# Computed Interface Variants of an Antibody Fv against a Helix-Turn-Helix Protein

## The chemical problem posed by the site

The target was a helix-turn-helix protein from Jatrophihabitans; the sequence shown may be one domain of it. The region studied was a mixed surface. Arginines gave it a strong positive charge, a single aspartate offered a negative point among them, and leucines formed a small greasy patch. Glycines and alanines left little side chain to grip, so much of what a binder could hold there was the target's own backbone. A binder therefore had to balance charge, fit closely against small residues and cover the leucines.

The binder was an antibody Fv, a heavy and a light variable domain. No laboratory measurement was made: structures were modelled, and every effect was called from a structure prediction model's own score for the interface. Residues are numbered sequentially along each chain shown.

Target sequence: MQMRVRDLAALTAYVRLLGVSQRRLAGDAGVGHATVNHLLSGRRRHCSAETAAAIERALGCPSGLFFEPVDPVEARVLATRRVTR

Starting design, heavy and light chains: VH: QVQLQQPGAELVKPGASVKLSCKASGYTFTDYDIHWVKQRPGRGLEWIGRIITRIGRAAYNEKFKSKATLQVDKPSSTAYMQLSSLTSEDSAVYYCARRGPDGDNGMDYWGQGTTLTVSS VL: QAVVTQESALTTSPGETVTLTCRSSTGAVSDGSNFNWVQEKPDHLFTGLIGGTSNRIPGVPARFSGSLIGDKAALTITGGQTEDEAIYFCALWVMGLLVFGGGTKLTVL

Predicted starting complex, target first:
């Protein structure tokens, strides 16, 4: 299942509130630093449900606060645009 | 100098609850998260969870979600772990350790641990 | 869920180089892998050695280094000393959670 960032400004403001680096966040989530960097910069808006859950757990926020499921129509478009993410 | 002070021992009865403390000194408490670790002989180390001291929110190992509750008191620079419904399986040494905010951090400083004995 | 595996015991001599390894059941290492190394000495004296897989924590002697070798994390002690006799734990961050290995008892004879 694909997830997307609900509100990038809210996410980046929250990370700033925590005072943790992107590298720390990536390490805690067990995801690539580039993935976190691209999500926080807005270069990438979508990720897997596992990645979204890992990031939110590392942030200490409630599940679903910063990532939402992609609707069925958008999911089909994403599946046909690229083979890799 | 950085210190995480823990009581050396706690003796409690089955079915009770206990609140273990970890008092930090020598650094800015809210710049570092506090992690809690359980050690039993022959069973290695188990990560219980951590609390983000700046905002007071915790994440837990699934095994400990119904057992442990993490809290902080910012004015006293103290982290707490409450363990509920104690059984003999909870007898162990419990450590707190701090973790910094940068991307290359580890758990650099540890408390000396509290030995919890659950005995009737 | 993830299992982290270490050698149970290793023996070395003063001046020798020894490498401790750490493997995750979740497969090959990646650029997102974050292995930590922690030393336990007698009387429950724990200190961190390595964070971020390869970054020596300030104050840790330069003889300690962390790296990736194939599908494993490695802690290398170059020119080991008698005071390095200890138990060494690795830990891996997985999905926002920390998983410890079983620990390696290092004996320095």
């Amino acid at each position: 299942m694909q997830m997307r960032v609900r509100d990038l400004a809210a996410l980046t403001a929250y990370v700033r509130l925590l005072g943790v680096s992107q590298r720390r966040l990536a390490g805690d989530a067990g995801v690539g630093h580039a993935t976190v960097n691209h999500l926080l910069s807005g270069r990438r808006r979508h990720c897997s449900a596992e990645t979204a859950a890992a990031i939110e757990r590392a942030l200490g926020c409630p599940s679903g606060l910063f990532f939402e499921p992609v609707d069925p129509v958008e999911a089909r478009v994403l599946a046909t645009r690229r083979v890799t993410r | 100098q950085v210190q995480l002070q823990q009581p050396g021992a706690e003796l409690v009865k089955p079915g009770a609850s206990v609140k273990l403390s970890c008092k930090a000194s020598g650094y800015t408490f809210t710049d570092y998260d506090i992690h809690w670790v359980k050690q039993r002989p022959g069973r290695g180390l188990e990560w219980i969870g951590r609390i983000i001291t700046r905002i007071g929110r915790a994440a837990y190992n699934e095994k400990f979600k119904s057992k442990a509750t993490l809290q902080v008191d910012k004015p006293s620079s103290t982290a707490y772990m409450q363990l509920s419904s104690l059984t003999s399986e909870d007898s162990a040494v419990y450590y707190c350790a701090r973790r910094g905010p940068d991307g290359d951090n580890g758990m650099d400083y540890w408390g000396q641990g509290t030995t919890l004995t659950v005995s009737s | 869920q993830a299992v982290v595996t270490q050698e149970s015991a290793l023996t070395t001599s003063p001046g020798e180089t020894v490498t401790l390894t750490c493997r995750s059941s979740t497969g090959a290492v990646s650029d997102g892998s974050n292995f930590n190394w922690v030393q336990e000495k007698p009387d429950h004296l724990f200190t961190g050695l390595i964070g971020g897989t390869s970054n020596r924590i300030p104050g840790v002697p330069a003889r300690f280094s962390g790296s990736l070798i194939g599908d494993k994390a490695a802690l290398t002690i170059t020119g080991g000393q008698t005071e390095d006799e200890a138990i060494y734990f690795c830990a891996l961050w997985v999905m926002g959670l920390l998983v410890f290995g079983g620990g390696t008892k290092l004996t320095v004879l």

In the starting model, heavy Asp33 and heavy Arg99 formed salt bridges with target Arg24 and Asp28 respectively. Heavy Ile52, Arg54 and Ile55 covered target Leu18, with Ile55 also reaching Leu17. The third light-chain loop (CDR-L3) ran along target Asp28, Ala54 and Arg57. Each variant below was compared with the current lead, which at first was this starting design.

## Light G32Q with light G96K

We tried light G32Q together with light G96K; binding to the target dropped sharply, per the model. The lead was unchanged. Light Gly32, in CDR-L1, had made only slight contact with target Gly30 and Val31. Light Gly96, in CDR-L3, had paired backbone to backbone with target Asp28. Neither new side chain was placed reliably. Lysine could in principle have attracted Asp28, so the likelier problem at position 96 was bulk where there had been none.

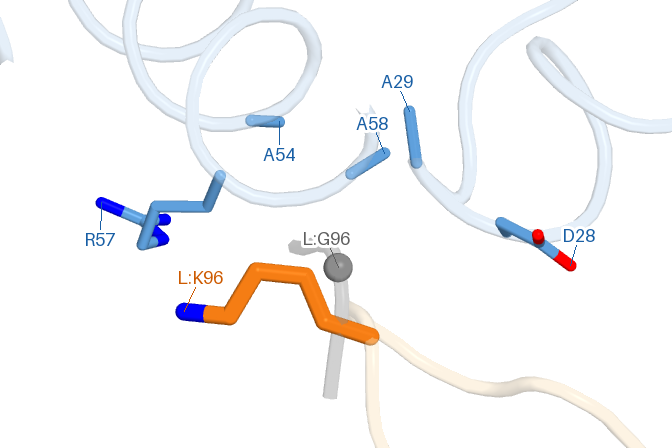
Light G96K near target Asp28, Ala29, Ala54, Arg57 and Ala58, with the old side chain in gray, the new one in orange and the target's residues in blue. These views use one predicted model apiece and draw its polar contacts as dashes; a bond that most other predictions lack is treated as absent in the text.

## Heavy D33L with light G96K

Heavy D33L plus light G96K greatly weakened predicted binding to the target, and the lead stayed in place. Heavy Asp33, in CDR-H1, had formed a salt bridge with target Arg24. Leucine carries no charge and could not have kept it, which probably contributed. Light G96K again put a long side chain at the glycine that paired with the backbone of target Asp28, so the two effects could not be separated. The model offered no dependable contacts for either.

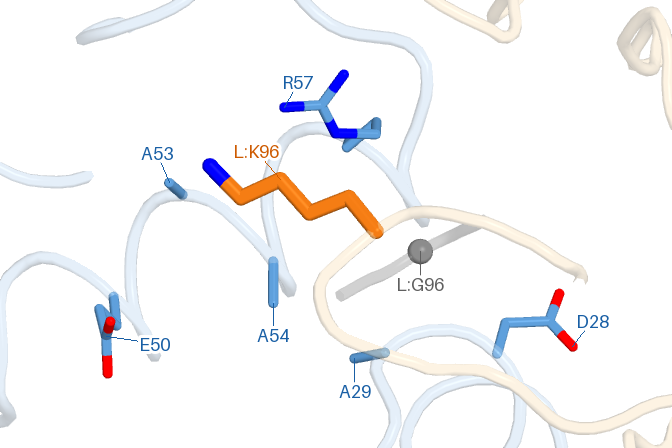
Light G96K, laid onto the earlier design's pose, near target Asp28, Ala29, Glu50, Ala54 and Arg57.

## Heavy D33N with heavy G100V

The pair heavy D33N and heavy G100V was predicted to render the binder far less potent than the current lead, which was retained. Asparagine is close to aspartate in size but neutral, so the salt bridge to target Arg24 could not survive. Heavy Gly100, in CDR-H3, had used its backbone to hydrogen-bond the same arginine, and valine added a branched side chain there. Both substitutions thus touched the hold on Arg24. Loss of charge was a plausible cause, though not an isolated one.

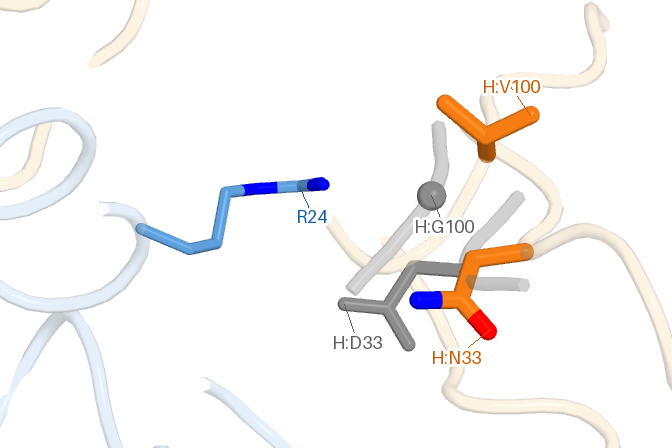
Heavy D33N and heavy G100V near target Arg24.

## Heavy R50Y with heavy R54H

Predicted binding by the variant carrying heavy R50Y and heavy R54H trailed that of the current lead by a wide margin, so neither substitution was kept. Both positions lie in CDR-H2. The side chain of heavy Arg50 had hydrogen-bonded to the backbone of target Arg57 and Ala58, despite sitting near the like charge of target Arg24. Heavy Arg54 had lain against target Leu18. No reliable placement emerged for the replacements. Tyrosine can hydrogen-bond, but its rigid ring may not have replaced arginine's long, flexible reach.

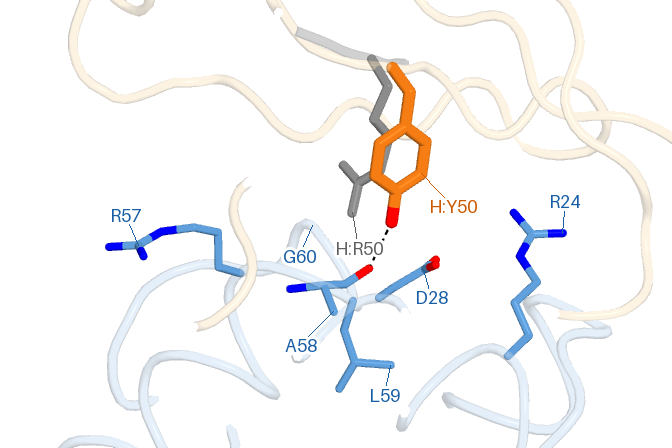
Heavy R50Y near target Arg24, Asp28, Arg57, Ala58, Leu59 and Gly60.

## Heavy I52L with light M95G

On the matter of heavy I52L with light M95G, predicted binding improved, and this pair became the current lead. Heavy residue 52, in CDR-H2, rested on target Leu18 both before and after. At light position 95, in CDR-L3, methionine had packed against target Glu50 and Ala54. Glycine gave up that packing, kept the backbone hydrogen bond to target Arg57 and gained a backbone pairing with target Ala29. Removing bulk may have let the loop sit closer, but the gain belongs to the pair.

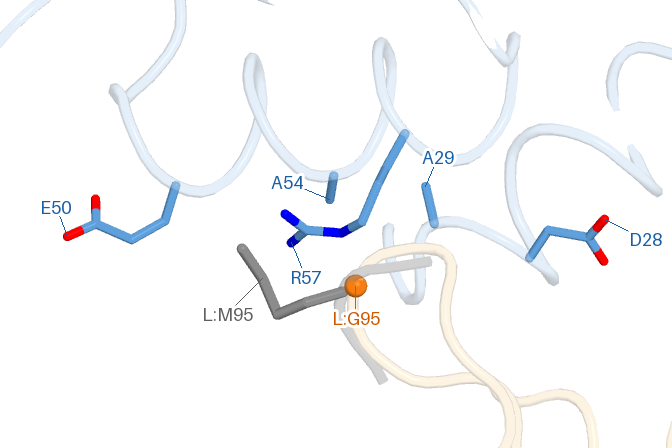
Light M95G near target Asp28, Ala29, Glu50, Ala54 and Arg57.

## Heavy L52V with heavy D104E

Heavy L52V and heavy D104E, compared with the current lead, were predicted to enhance affinity for the target by a large margin, and both were carried forward. The direct contacts did not account for this: Val52 touched target Leu18 only lightly, where leucine had packed against it, and residue 104, in CDR-H3, grazed target Arg23 before and after.

The larger changes lay elsewhere. The side chain of heavy Arg50 shifted a hydrogen bond from the backbone of target Arg57 to that of Leu59. Heavy Arg57 gained a hydrogen bond to target Tyr14, and light Asn34 gained one to target Arg23. Heavy Arg54 no longer packed on target Leu18, and light Gly95 lost its pairing with Ala29. A smaller residue 52 may have allowed this resettling, but the pair was never split.

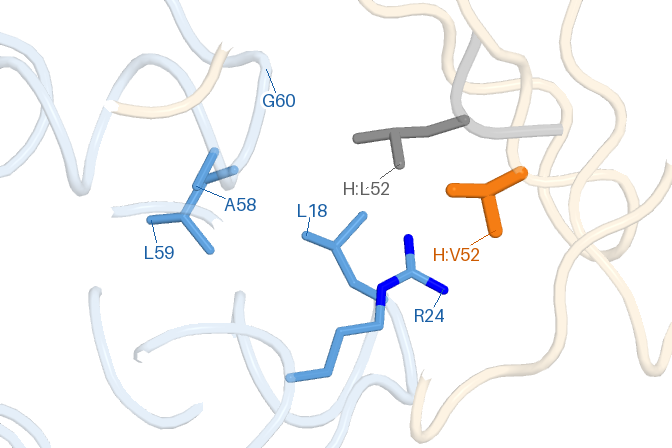
Heavy L52V near target Leu18, Arg24, Ala58, Leu59 and Gly60.

## Heavy R54E with heavy A59P

We tried heavy R54E together with heavy A59P; binding to the target fell steeply, per the model, and the lead held. In that lead, the side chain of heavy Arg54 hydrogen-bonded to the backbone of target Leu17 and Leu18. Glutamate is shorter and carries the opposite charge, so it probably could not stand in for arginine. Heavy Ala59, also in CDR-H2, had made only slight contact with target Gly60, and the contribution of proline there remained unknown.

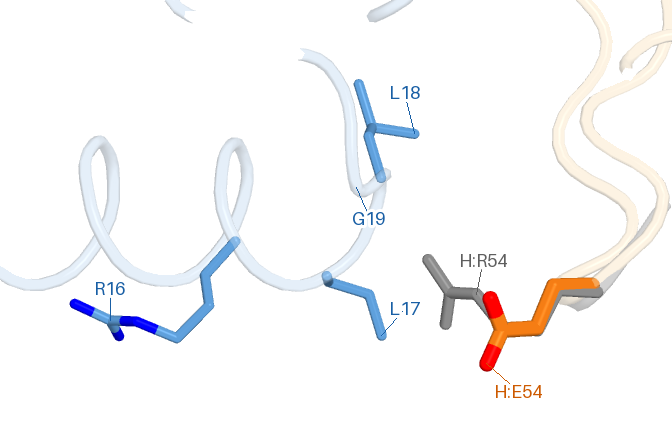
Heavy R54E, laid onto the earlier design's pose, near target Arg16, Leu17, Leu18 and Gly19.

## Heavy D33N with heavy I55T

Heavy D33N plus heavy I55T strongly weakened predicted binding to the target, leaving the lead as it was. This was asparagine's second appearance at heavy position 33, now with a different partner, and it again removed the charge that paired with target Arg24. Heavy Ile55, in CDR-H2, had packed on target Leu17; threonine is smaller and more polar. The result was consistent with a need for negative charge at position 33, but either substitution could have done the damage.

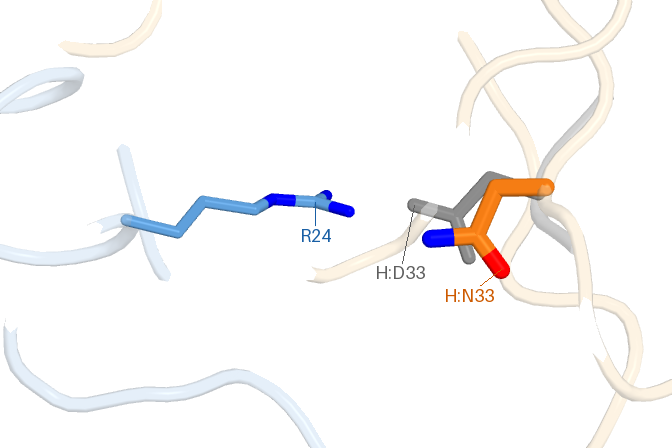
Heavy D33N, laid onto the earlier design's pose, near target Arg24.

## Heavy R54F with light N34L

The pair heavy R54F and light N34L was predicted to make the binder much less potent than the current lead, and was not kept. Heavy Arg54 had held the backbone of target Leu17 and Leu18. Light Asn34, in CDR-L1, had hydrogen-bonded to target Arg23 and Asp28 and to the backbone of Arg24, while packing on Gly27. Phenylalanine and leucine are both greasy, and neither side chain can hydrogen-bond, so polar partners were probably left unsatisfied.

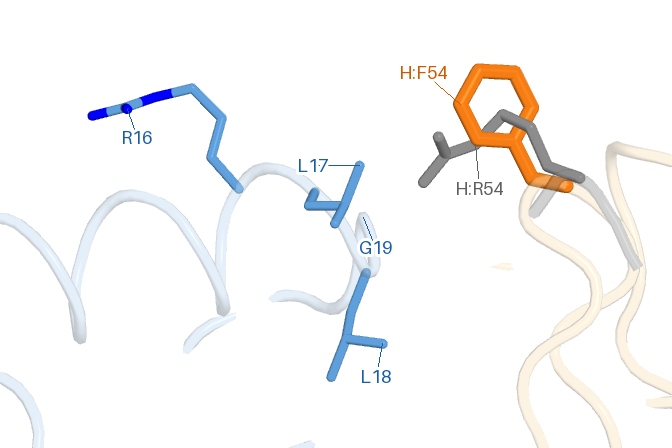
Heavy R54F, laid onto the earlier design's pose, near target Arg16, Leu17, Leu18 and Gly19.

## Light G95Y with light G96Y

Predicted binding by the variant with light G95Y and light G96Y fell far behind that of the current lead, which stayed. The two neighbouring glycines of CDR-L3 had both worked through their backbones, Gly95 with target Arg57 and Gly96 with target Asp28. Two large aromatic rings probably could not fit where the loop lay so close to the target. The model settled on no trustworthy arrangement for either.

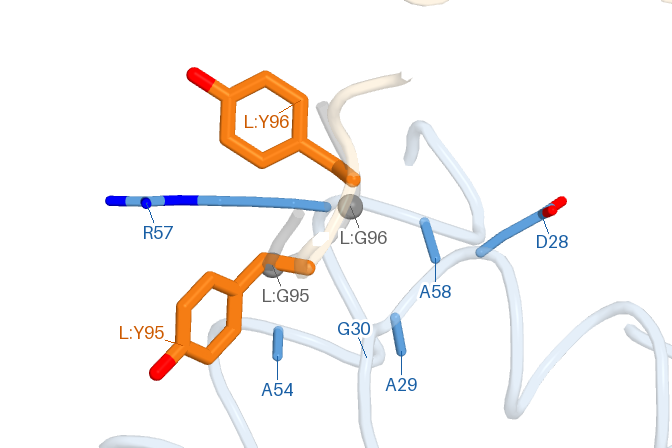
Light G95Y and light G96Y near target Asp28, Ala29, Gly30, Ala54, Arg57 and Ala58.

## Heavy R99F with light L97R

On the matter of heavy R99F with light L97R, predicted binding suffered badly, and the lead was unchanged. Heavy Arg99, in CDR-H3, had formed a salt bridge with target Asp28 and lain against target Arg24, even though the two arginines share a charge. Phenylalanine could not have kept the salt bridge, a likely part of the loss. Light Leu97, in CDR-L3, had packed on target Arg57, and its replacement by arginine may also have mattered.

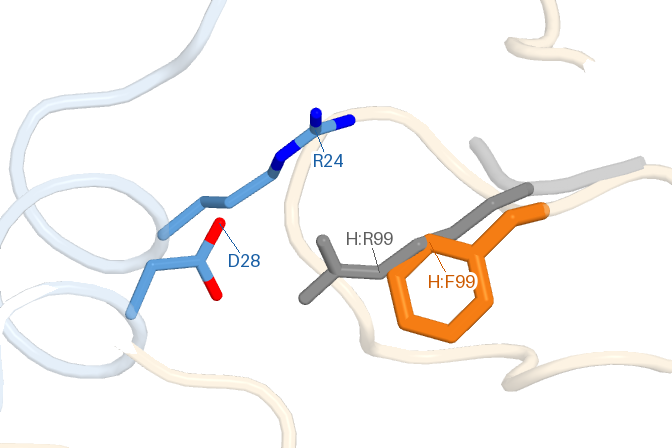
Heavy R99F, laid onto the earlier design's pose, near target Arg24 and Asp28.

## Heavy R50I with heavy V52F

Heavy R50I and heavy V52F, compared with the current lead, were predicted to reduce affinity for the target severely, and neither was adopted. The side chain of heavy Arg50 had been hydrogen-bonded to the backbone of target Leu59, a bond that isoleucine cannot make. Heavy Val52 had only brushed target Leu18, and phenylalanine was far larger. Loss of the polar contact was a reasonable explanation, with crowding at position 52 equally open.

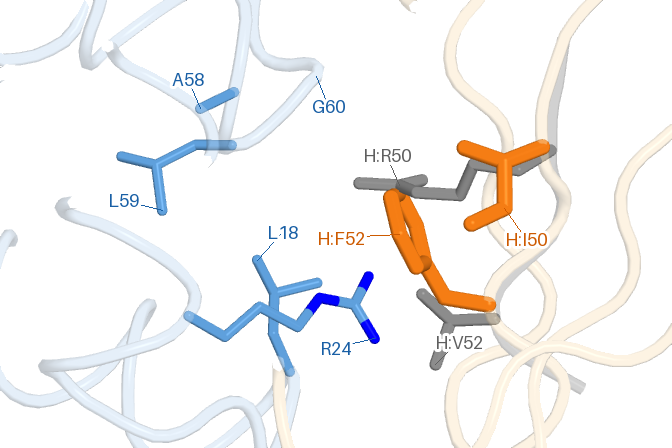
Heavy R50I and heavy V52F, laid onto the earlier design's pose, near target Leu18, Arg24, Ala58, Leu59 and Gly60.

## Heavy R50L with light G96F

We tried heavy R50L together with light G96F; binding to the target dropped heavily, per the model, and the lead remained. Leucine, like isoleucine, could not hydrogen-bond to the backbone of target Leu59. Phenylalanine placed another bulky group at the light-chain glycine that paired with the backbone of target Asp28. Both positions had already been linked to large predicted losses, so the outcome fitted the earlier pattern without showing which change weighed more.

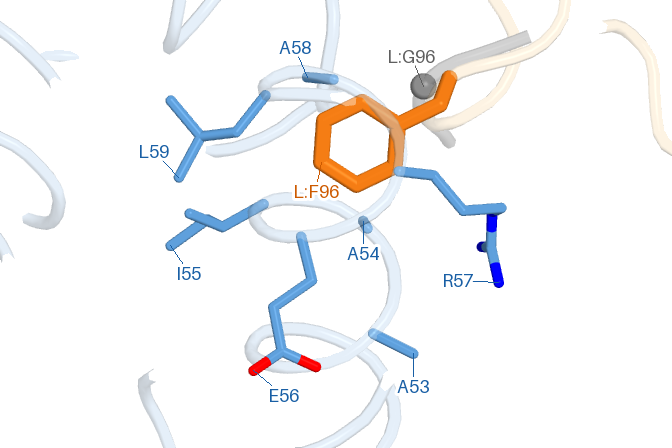
Light G96F, laid onto the earlier design's pose, near target Ala54, Arg57, Ala58 and Leu59.

## Heavy A59D with heavy P101D

Heavy A59D plus heavy P101D markedly weakened predicted binding to the target, and the lead was kept. Heavy Ala59 had met target Gly60 only lightly. Heavy Pro101, in CDR-H3, had paired backbone to backbone with target Ser21. Aspartates might have been expected to suit an arginine-rich surface, yet the model found no convincing placement for them. The recorded contacts did not explain the fall.

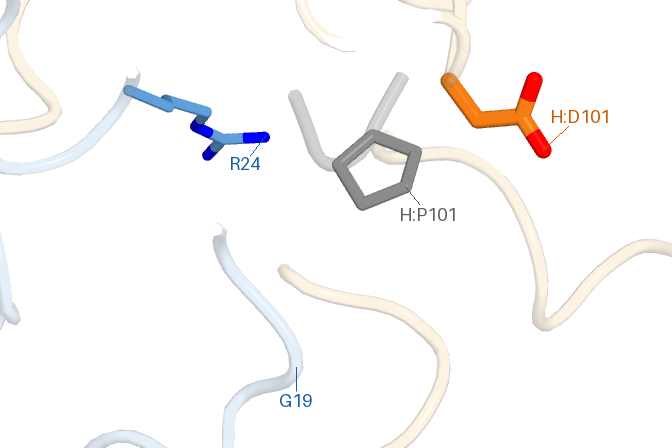
Heavy P101D, laid onto the earlier design's pose, near target Gly19 and Arg24.

## Heavy A58T with light G96D

The pair heavy A58T and light G96D was predicted to leave the binder far less potent than the current lead, which did not change. Heavy Ala58, in CDR-H2, had made slight contact with target Gly60. At light position 96, aspartate brought a negative charge towards target Asp28, but lysine, of opposite charge, had also accompanied large losses. The feature common to every replacement there was an added side chain, so size remained the simpler inference.

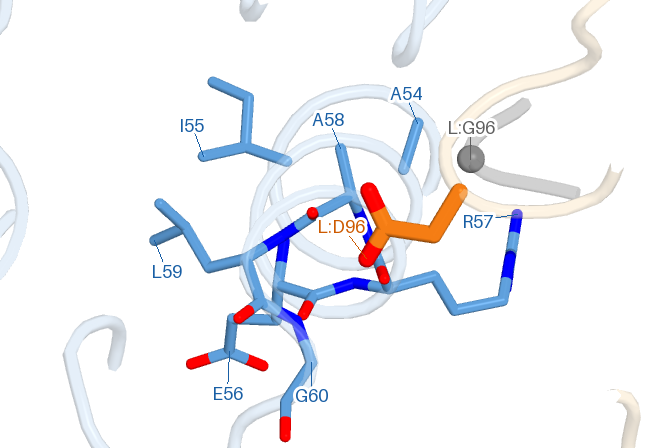
Light G96D, laid onto the earlier design's pose, near target Ala54, Arg57, Ala58, Leu59 and Gly60.

## Heavy I55S with heavy E104D

Predicted binding by the variant with heavy I55S and heavy E104D trailed that of the current lead by a large margin, so the lead stood. Heavy Ile55 had packed on target Leu17; serine is small and polar and probably gave the leucine little to rest against. Heavy E104D restored the aspartate of the starting design at a position that only grazed target Arg23. Its share of the loss could not be read from the contacts.

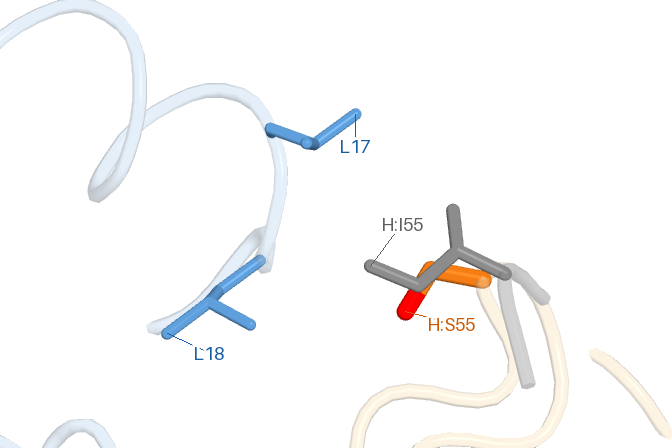
Heavy I55S, laid onto the earlier design's pose, near target Leu17 and Leu18.

## Heavy R54E with light L97N

On the matter of heavy R54E with light L97N, predicted binding suffered greatly, and the lead was retained. Glutamate at heavy position 54 again replaced the arginine that held the backbone of target Leu17 and Leu18, and reversal of charge remained a plausible fault. Light Leu97 had packed on target Arg57, and asparagine offered a smaller, more polar surface. Neither residue was placed with confidence.

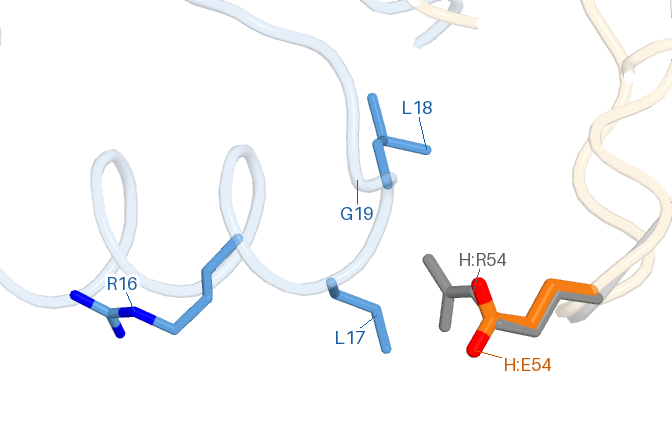
Heavy R54E, laid onto the earlier design's pose, near target Arg16, Leu17, Leu18 and Gly19.

## Heavy I55V with heavy G103S

Heavy I55V and heavy G103S, compared with the current lead, were predicted to enhance affinity for the target, and both were carried forward in a new lead. Valine, one carbon smaller than isoleucine, still packed on target Leu17. Heavy residue 103, in CDR-H3, went from light contact with target Arg23 and Arg24 as glycine to packing on Arg24 as serine. Light Asn34 lost its hydrogen bond to target Arg23. The added contact with Arg24 may have helped, but the two substitutions were not tested apart.

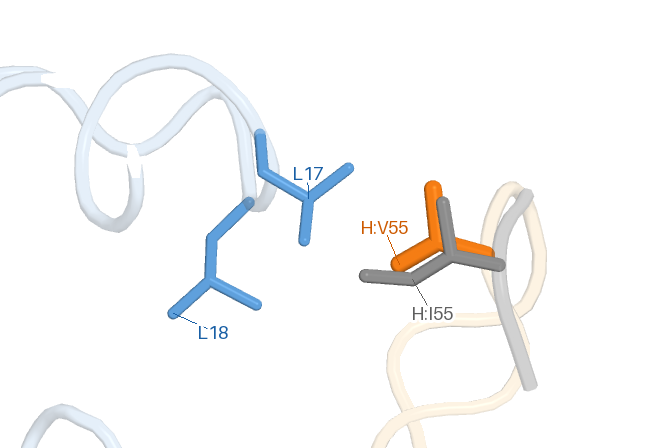
Heavy I55V near target Leu17 and Leu18.

## The overall best design

That lead was the best design of the run, predicted to bind far better than the starting design. It differed by heavy I52V, I55V, G103S and D104E and by light M95G. Its interface was modelled with confidence, although real binding remains unknown.

Final design, heavy and light chains: VH: QVQLQQPGAELVKPGASVKLSCKASGYTFTDYDIHWVKQRPGRGLEWIGRIVTRVGRAAYNEKFKSKATLQVDKPSSTAYMQLSSLTSEDSAVYYCARRGPDSENGMDYWGQGTTLTVSS VL: QAVVTQESALTTSPGETVTLTCRSSTGAVSDGSNFNWVQEKPDHLFTGLIGGTSNRIPGVPARFSGSLIGDKAALTITGGQTEDEAIYFCALWVGGLLVFGGGTKLTVL

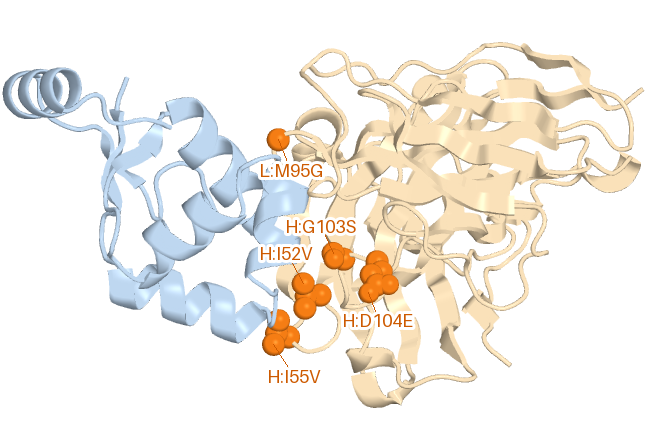
The whole final complex, with the target in pale blue, the binder in pale orange and the side chains that differ from the starting design as orange spheres.

## What this target wants from a binder

The predictions favored opposite charges at two points: a negative residue at heavy position 33, facing target Arg24, and a positive one at heavy position 99, facing target Asp28. Neutral replacements at either accompanied large predicted losses, though always with a second substitution.

Long, polar arginines were favored at heavy positions 50 and 54, where their side chains reached the target's backbone around Ala58 and Leu59 and at Leu17 and Leu18. Tyrosine, isoleucine and leucine at 50, and histidine, glutamate and phenylalanine at 54, all appeared in weaker variants. Light Asn34 likewise held polar partners that leucine could not.

Against target Leu17, heavy position 55 favored a compact greasy residue: valine was accepted, while threonine and serine came with losses. Heavy position 52 tolerated isoleucine, leucine and valine, and phenylalanine came with a loss. Light Leu97, against target Arg57, was better left greasy on the present evidence.

Light position 96 favored glycine most consistently. Lysine, tyrosine, phenylalanine and aspartate all accompanied large losses, which argues against any sizeable side chain beside target Asp28. Glycine was also favored at light position 95, and serine at heavy position 103 was compatible with contact to target Arg24.

Because substitutions were always made in pairs, these remain lessons about likely roles. Testing the favored changes singly would show which of them carry the predicted gains.